Q: What surface of the target does the binder cover?

A: It lies across several strands, their neighbouring loops and a short helical stretch of a phage tail protein from Paracoccaceae. The binder is a helical miniprotein of 92 residues. All structures and outcomes here are computed, and none rests on a measured affinity.

Q: These are the starting sequences.

Target: MKRSLMRWALTLEGPVSVPDGAGGAIAGWQARGVVHASLEPLTGREALAGAAGVSRVPYRIIVAAAPEGAPSRPGPRDRFRHGTRVFEILAVSAVGAAGQFLECRAIEEVTV

Binder: MELTPKEEYESLLSTLYNIAVQALYGILGIDYEDEDEISEEDIKRIRKIQAQLPKLAEEALKKYPDVLNEEVSEKAYDYMEKVVEKLIKENQ

Predicted starting complex, target first:
């Protein structure tokens, strides 16, 4: 059994507009579910240039494929959160012979 | 900002469904690394079982209504492994 490869409980967050109290709105995030995921940094691969004092670390994040349209199904405008760590999703593709998993390519920005 | 009651229900249900799918594939020993090892016959069987998971998620919601909490989600996972294993045996 390979359940241990999906040990990280991540909160999936989607973008929302949040009222700013002045009649407008600002971008915000809303939790849509918790997923158990494998979380693999892509070491020795494409390192993205970031602003001074910020490192951009690419990740391969694998989750079970929720049905199309489900709130806990990650999409390219979503992000994952684990505590203070945030992983911005750049791309999502189905993997596995039955399409039973989603591979989420993500970026974590780390202040150094 | 708080979810509406409908949004909260949908998020909780979707979280429990995701847990059920992960439990199904974990018990069957199927993961993303086994892409070429699953026959069409096995895929059909898996899809038949997977179609029953929404009902299990609804039932689990009664036990774990606060599943967006990480600690609760871990307990829900343990529960879901047991009920999904039973479902698999019932559908052999």
């Amino acid at each position: 059994m390979k359940r241990s490869l999906m040990r990280w409980a991540l909160t999936l967050e989607g973008p929302v507009s949040v009222p700013d109290g002045a009649g407008g709105a600002i971008a915000g995030w809303q939790a849509r579910g918790v997923v158990h995921a494998s979380l693999e940094p892509l070491t020795g691969r494409e390192a993205l240039a970031g602003a001074a004092g910020v490192s951009r670390v690419p990740y391969r994040i694998i989750v079970a494929a929720a049905p199309e349209g489900a709130p806990s199904r990650p999409g390219p405008r979503d992000r994952f959160r684990h505590g203070t760590r945030v992983f911005e999703i750049l791309a999502v593709s189905a993997v596995g012979a039955a399409g039973q998993f989603l591979e989420c390519r993500a970026i974590e920005e780390v202040t150094v | 900002m708080e979810l509406t009651p409908k949004e909260e229900y949908e998020s909780l249900l979707s979280t429990l469904y995701n847990i059920a799918v992960q439990a199904l594939y974990g018990i069957l020993g199927i993961d993303y690394e086994d892409e070429d090892e699953i026959s069409e016959e096995d895929i059909k069987r898996i899809r038949k079982i997977q179609a029953q998971l929404p009902k299990l998620a609804e039932e689990a919601l009664k036990k774990y209504p606060d599943v967006l909490n990480e600690e609760v989600s871990e307990k829900a996972y343990d529960y879901m492994e047991k009920v999904v294993e039973k479902l698999i045996k019932e559908n052999q």

Each round alters the binder and is compared with the template, the best design so far. What does Leu3Glu+Ser11Glu+Tyr25Arg do?

A: Computed binding goes down. In the template, Leu3 in the opening loop rests against target Gln30, while Ser11 and Tyr25 in the first helix meet target Arg32 and the Gln100/Phe101 pair, respectively. The variant has no reliable pose. Charge may suit these packing sites poorly, but no single substitution can be blamed.

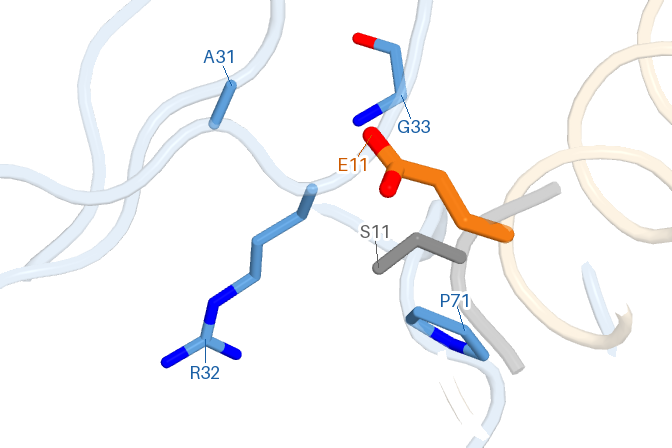
Ser11Glu near target Arg32, Gly33 and Pro71, with the old side chain gray, the new one orange and target residues blue. Here and below, any dashes link polar atoms that lie close in one sampled model; only those that persist from model to model count as bonds in the text.

Q: What about Gln22Ile+Gly26Asp, both in the first helix?

A: The pair brings a predicted gain and becomes the template. Gln22 packs against target His36 and hydrogen bonds to its backbone, whereas Ile22 lies against target Met6 and Ala64, nonpolar partners that plausibly suit it. Position 26 only grazes the target, at Met1 before and at Arg3 and Ser4 after. Binder Ser11 and Glu35 also gain hydrogen bonds to the target backbone.

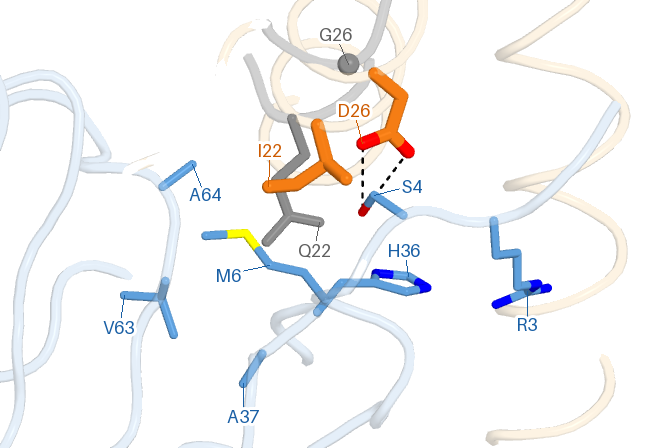
Gln22Ile+Gly26Asp with target Arg3, Ser4, Met6, His36 and Ala64.

Q: And Ile30Val, in the loop after that helix?

A: It is predicted to destabilize the complex. Ile30 leans on target Phe101, and with valine no dependable pose emerges. The shorter side chain may fall short of the ring.

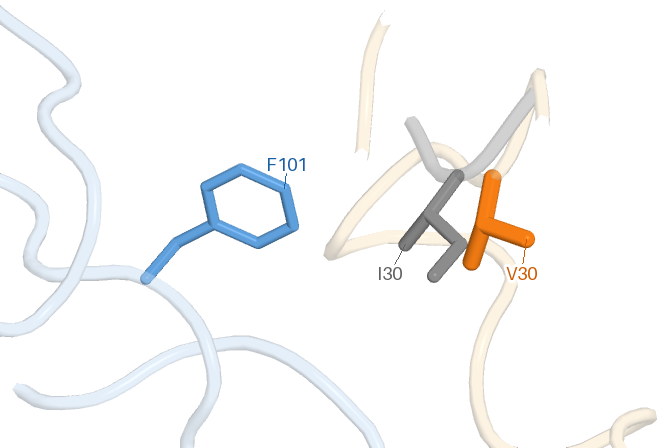
Ile30Val beside target Phe101, overlaid on the template's pose.

Q: How does Asp26Thr fare?

A: The predicted effect is negative. Asp26 only brushes target Arg3 and Ser4, yet the threonine variant cannot be placed with confidence. Lost attraction to the arginine could matter, as could threonine's poorer fit in a helix.

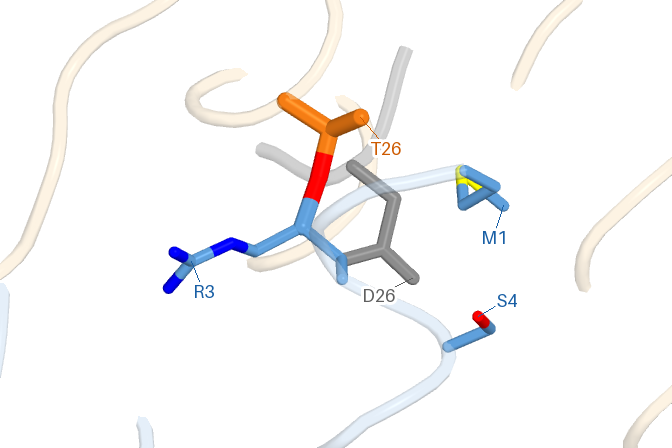
Asp26Thr near target Met1, Arg3 and Ser4.

Q: What happens with Glu33Ser?

A: This variant is predicted to bind worse. Glu33, in a binder loop, forms a salt bridge with target Arg60. Serine is short and uncharged and keeps no lasting contact, so the missing bridge is the likely cause.

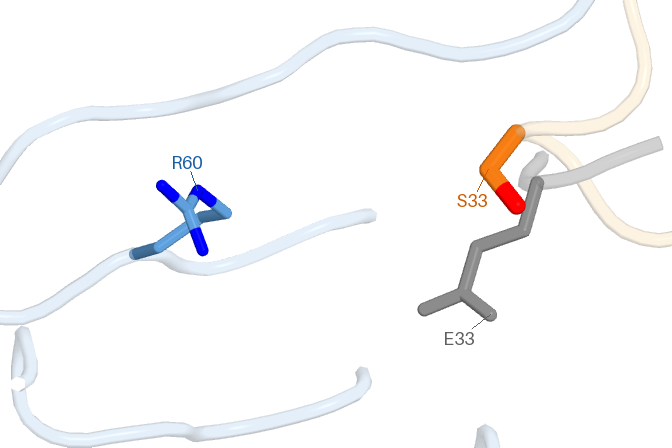
Glu33Ser opposite target Arg60.

Q: What does Glu70Ile do in the third helix?

A: Computed binding goes up, and Ile70 is carried forward. Glutamate hardly reaches target Ala9 and His82, while isoleucine settles against target Ala9, Leu10 and Val34. A branched hydrocarbon probably covers this nonpolar patch better than a charged group can. Meanwhile, binder Asn18 shifts from target Val35 and His36 toward Ala64 and Ala66.

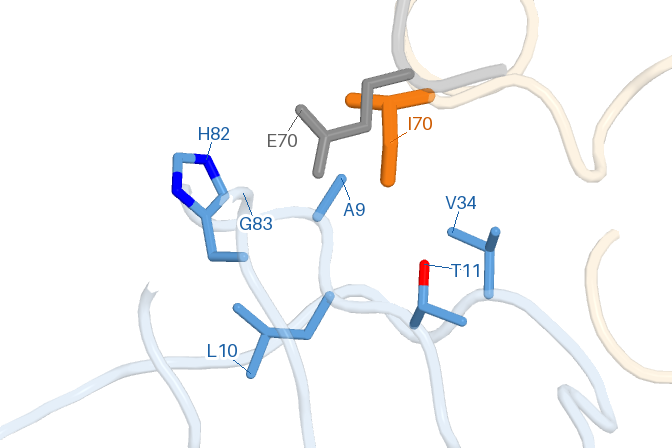
Glu70Ile with target Ala9, Leu10, Val34 and His82.

Q: And Glu33Ala+Ile70Phe?

A: The result is a large predicted loss. Alanine cannot keep the salt bridge to target Arg60, and phenylalanine may be too bulky for the spot Ile70 fills at target Ala9, Leu10 and Val34. Without a trustworthy pose, both explanations remain inferences.

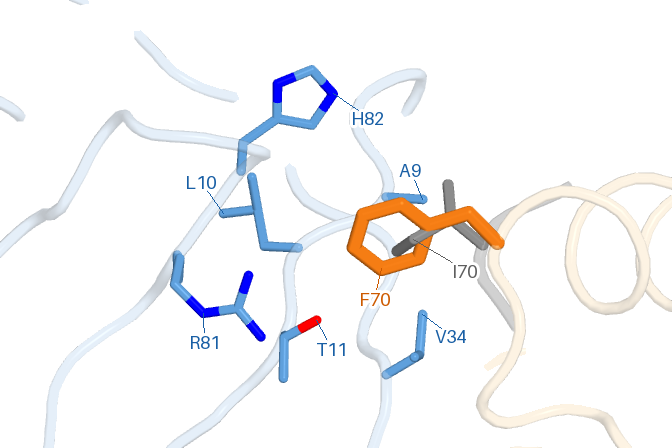
Ile70Phe near target Ala9, Leu10 and Val34.

Q: What comes of Ser11Asp+Tyr25Leu+Glu35Ile?

A: Computed binding goes down sharply. In the template, Ser11 hydrogen bonds to the backbone of target Arg32, Tyr25 bonds to target Gln100 and lies against Phe101, and the loop residue Glu35 touches target Gly96 and Ala97. Leucine lacks tyrosine's ring and hydroxyl, but the variant's pose is too uncertain to show which contacts fail.

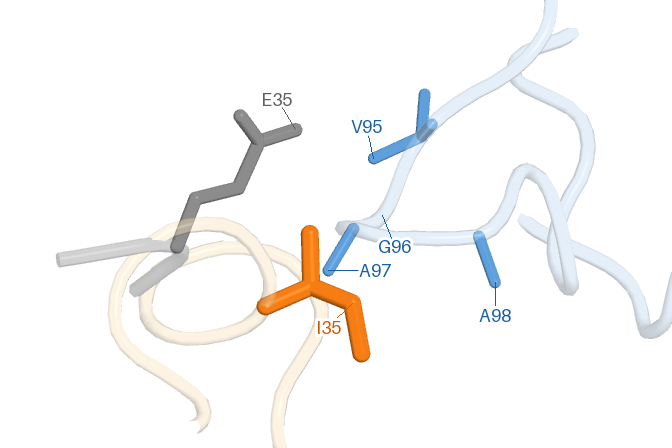
Glu35Ile near target Val95, Gly96, Ala97 and Ala98, overlaid on the template's pose.

Q: How about Tyr32Pro+Tyr77Phe?

A: Together they are predicted to stabilize the complex, and both stay. In its loop, Tyr32 touches target Met6, Ile62, Val95 and Phe101, while Pro32 keeps only Phe101. In the third helix, Phe77 retains tyrosine's contact with target His36 and adds Ser4. Binder Val21 now reaches target Phe101, and binder Asp26 bonds to target Ser4. Proline may stiffen the loop, though its share of the gain is unknown.

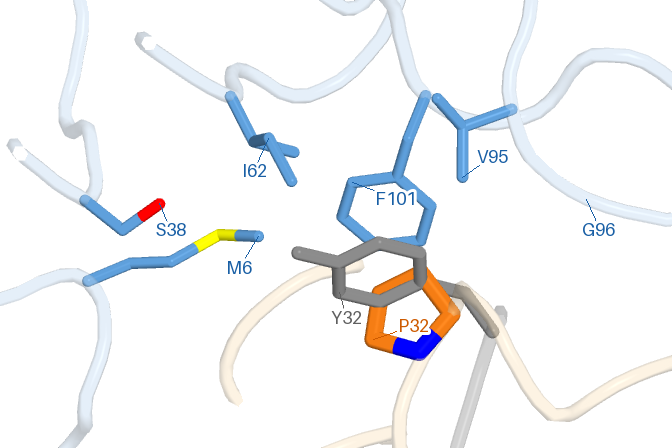
Tyr32Pro with target Met6, Ile62, Val95 and Phe101.

Q: What is the effect of Ser11Gly+Ile19Leu+Glu81Asp?

A: The predicted effect is strongly negative. Gly11 gives up serine's hydrogen bond to the backbone of target Arg32 and its packing against Pro71, and glycine may also loosen the first helix. Leu19 meets target His36 as isoleucine does. In the third helix, Asp81 loses a faint contact with target Met1. Position 11 is a plausible culprit, but it is not isolated.

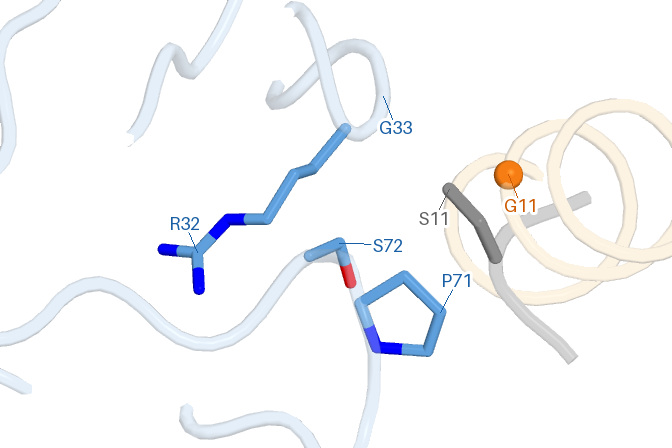
Ser11Gly with target Arg32, Gly33, Pro71 and Ser72.

Q: And Glu35Arg+Ile70Thr?

A: This design is predicted to bind much worse. Arg35 loses glutamate's contact with target Gly96. Thr70 still touches target Ala9 and Val34, but brings a hydroxyl and less hydrocarbon to a nonpolar patch. The charge reversal, the added polarity or both could be responsible.

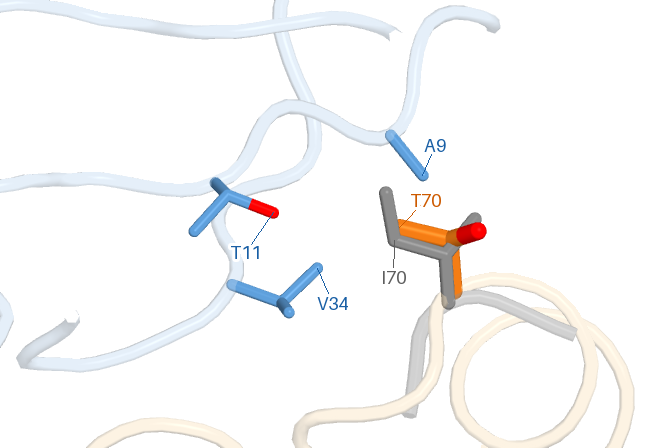
Ile70Thr against target Ala9, Thr11 and Val34.

Q: What does Asn18Phe+Phe77Gln do?

A: It is predicted to destabilize the complex greatly. Asn18, in the first helix, sits against target Ala64, where a ring may not fit. Gln77 removes the aromatic face lying against target Ser4 and His36. No credible pose is available to check either idea.

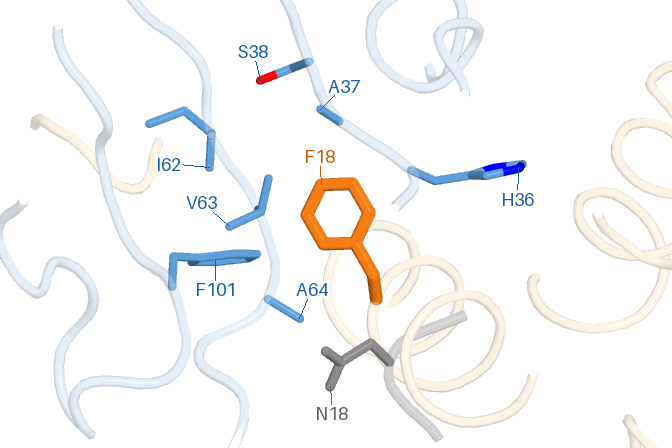
Asn18Phe near target His36, Ile62, Ala64 and Phe101.

Q: What about Glu33Phe+Leu68Val?

A: There is a steep predicted loss. Phe33 packs against target Ile62, Val95, Gly96 and Phe101, but sacrifices the salt bridge to Arg60. In a later loop, Leu68 rests on target Gly33, whereas Val68 only skims target Val34. The new packing apparently cannot make up for what the pair gives away.

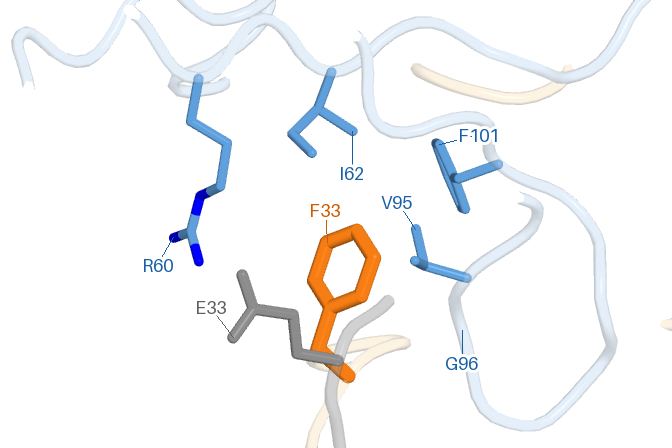
Glu33Phe with target Arg60, Ile62, Val95, Gly96 and Phe101.

Q: How does Met1Gly+Ser14Ala turn out?

A: The predicted effect is positive, making this the template. Binder Met1 has a backbone hydrogen bond to target Gln30, which Gly1 merely brushes here. Serine and alanine at position 14 both sit lightly near target Ser72. These contacts do not explain the gain, although alanine may steady the first helix.

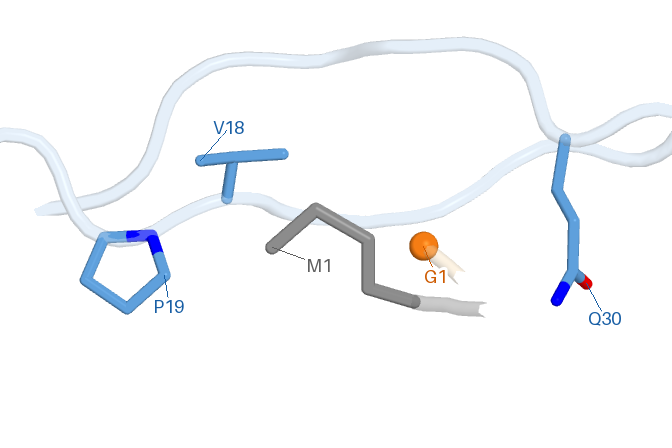
Met1Gly near target Val18, Pro19 and Gln30.

Q: And Ala14Asp+Glu74Arg?

A: Computed binding goes down. Asp14 remains at the margin of the target loop bearing Ser72, and Arg74, in the third helix, grazes target Ala9 and His36 as glutamate does. Neither new charge finds a partner, and binder Asn18 loses a hydrogen bond to the backbone of target Ala64, which may contribute.

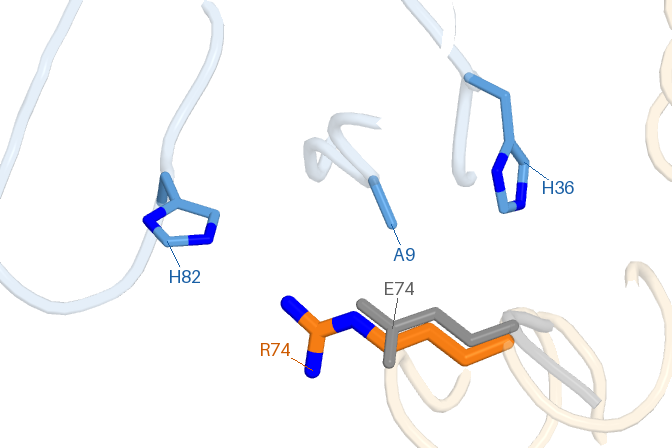
Glu74Arg near target Ala9, His36 and His82.

Q: What happens with Gly1Met+Asn18Gly?

A: Computed binding is essentially unchanged, so the template stands. Binder Met1 trades glycine's light touch on target Gln30 for packing against target Val16. Gly18 loses asparagine's hydrogen bond and close fit with target Ala64. The effects may cancel, or both may be small.

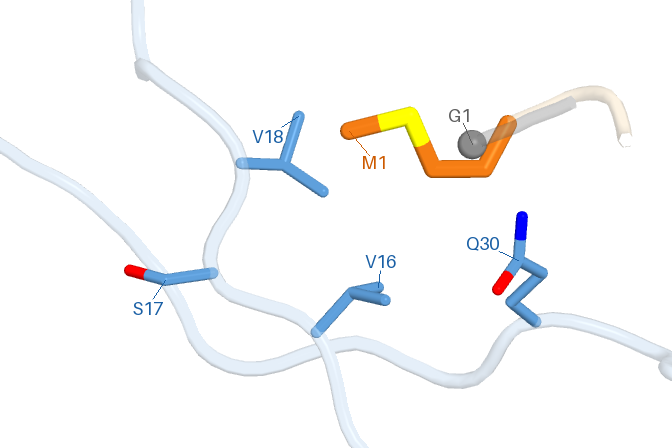
Gly1Met with target Val16, Ser17, Val18 and Gln30.

Q: What does Ala23His+Ser73Ala+Glu74Asn give?

A: It gives a predicted gain, and all three are kept. Position 23, in the first helix, has no persistent target contact either way. In the third helix, Ala73 drops serine's hydrogen bond to target His36, while Asn74 makes one where glutamate only came close. The neutral amide may be a better placed partner, though the credit cannot be divided.

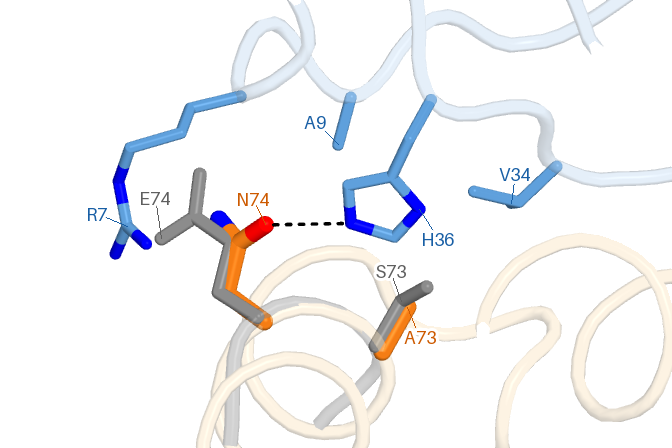
Ser73Ala+Glu74Asn with target Arg7, Ala9, Val34 and His36.

Q: And Glu2Asp+Val67Ile?

A: A predicted loss follows. In the opening loop, Asp2 lacks the backbone hydrogen bond that Glu2 makes to target Gln30. Position 67, also in a loop, only skims target Val34 either way. Binder Leu3, Glu7 and Ser11 lose contacts with target Arg32 or Pro71, suggesting that this end of the binder slips.

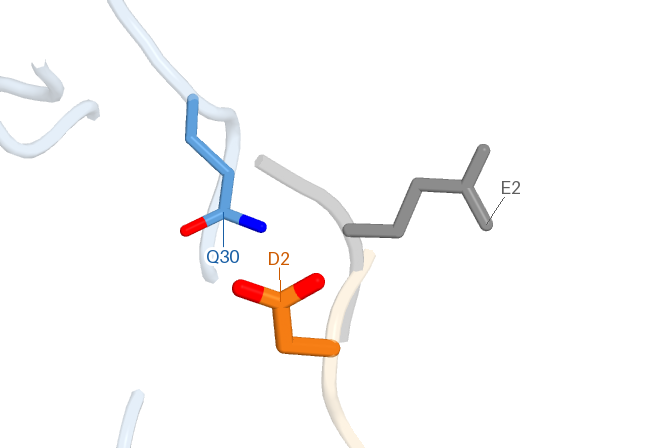
Glu2Asp beside target Gln30.

Q: Which design is best overall?

A: The one completed by Ala23His+Ser73Ala+Glu74Asn. It also carries Met1Gly, Ser14Ala, Gln22Ile, Gly26Asp, Tyr32Pro, Glu70Ile and Tyr77Phe, and is predicted to bind far better than the start, with a confidently modelled interface.

Its sequence is: GELTPKEEYESLLATLYNIAVIHLYDILGIDPEDEDEISEEDIKRIRKIQAQLPKLAEEALKKYPDVLNIEVANKAFDYMEKVVEKLIKENQ

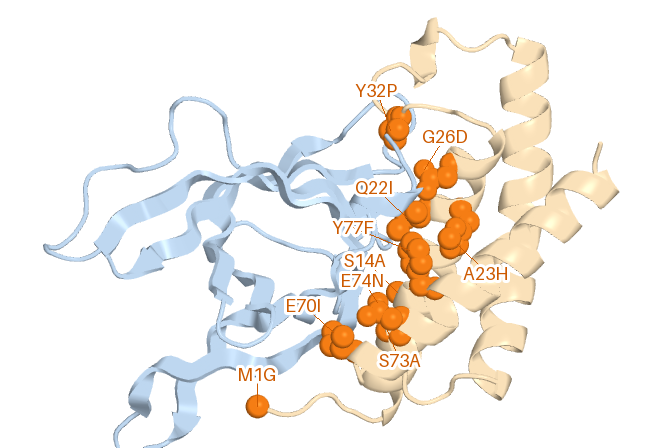
The whole final complex, with the target pale blue, the binder pale orange and side chains that differ from the start as orange spheres.

Q: What does this target want from a binder?

A: The predictions favor nonpolar packing bordered by well placed polar groups. Single substitutions give the clearest support: isoleucine at binder position 70 against target Ala9 and Val34, isoleucine at 30 near target Phe101, glutamate at 33 for target Arg60, and aspartate at 26 beside target Arg3.

With less certainty, because they change in combination, the predictions favor binder Ile22 at target Met6 and His36, Tyr25 and Pro32 at target Phe101, and an aromatic Phe77 and hydrogen-bonding Asn74 at target His36. A small hydroxyl at binder position 11 appears to suit the backbone of target Arg32.

They argue against shortening Ile30, replacing the acids at 26 and 33, and, more tentatively, putting a polar or aromatic side chain at 70, charge at 11 or 14, or a ring at 18. Extra packing alone does not guarantee better computed binding.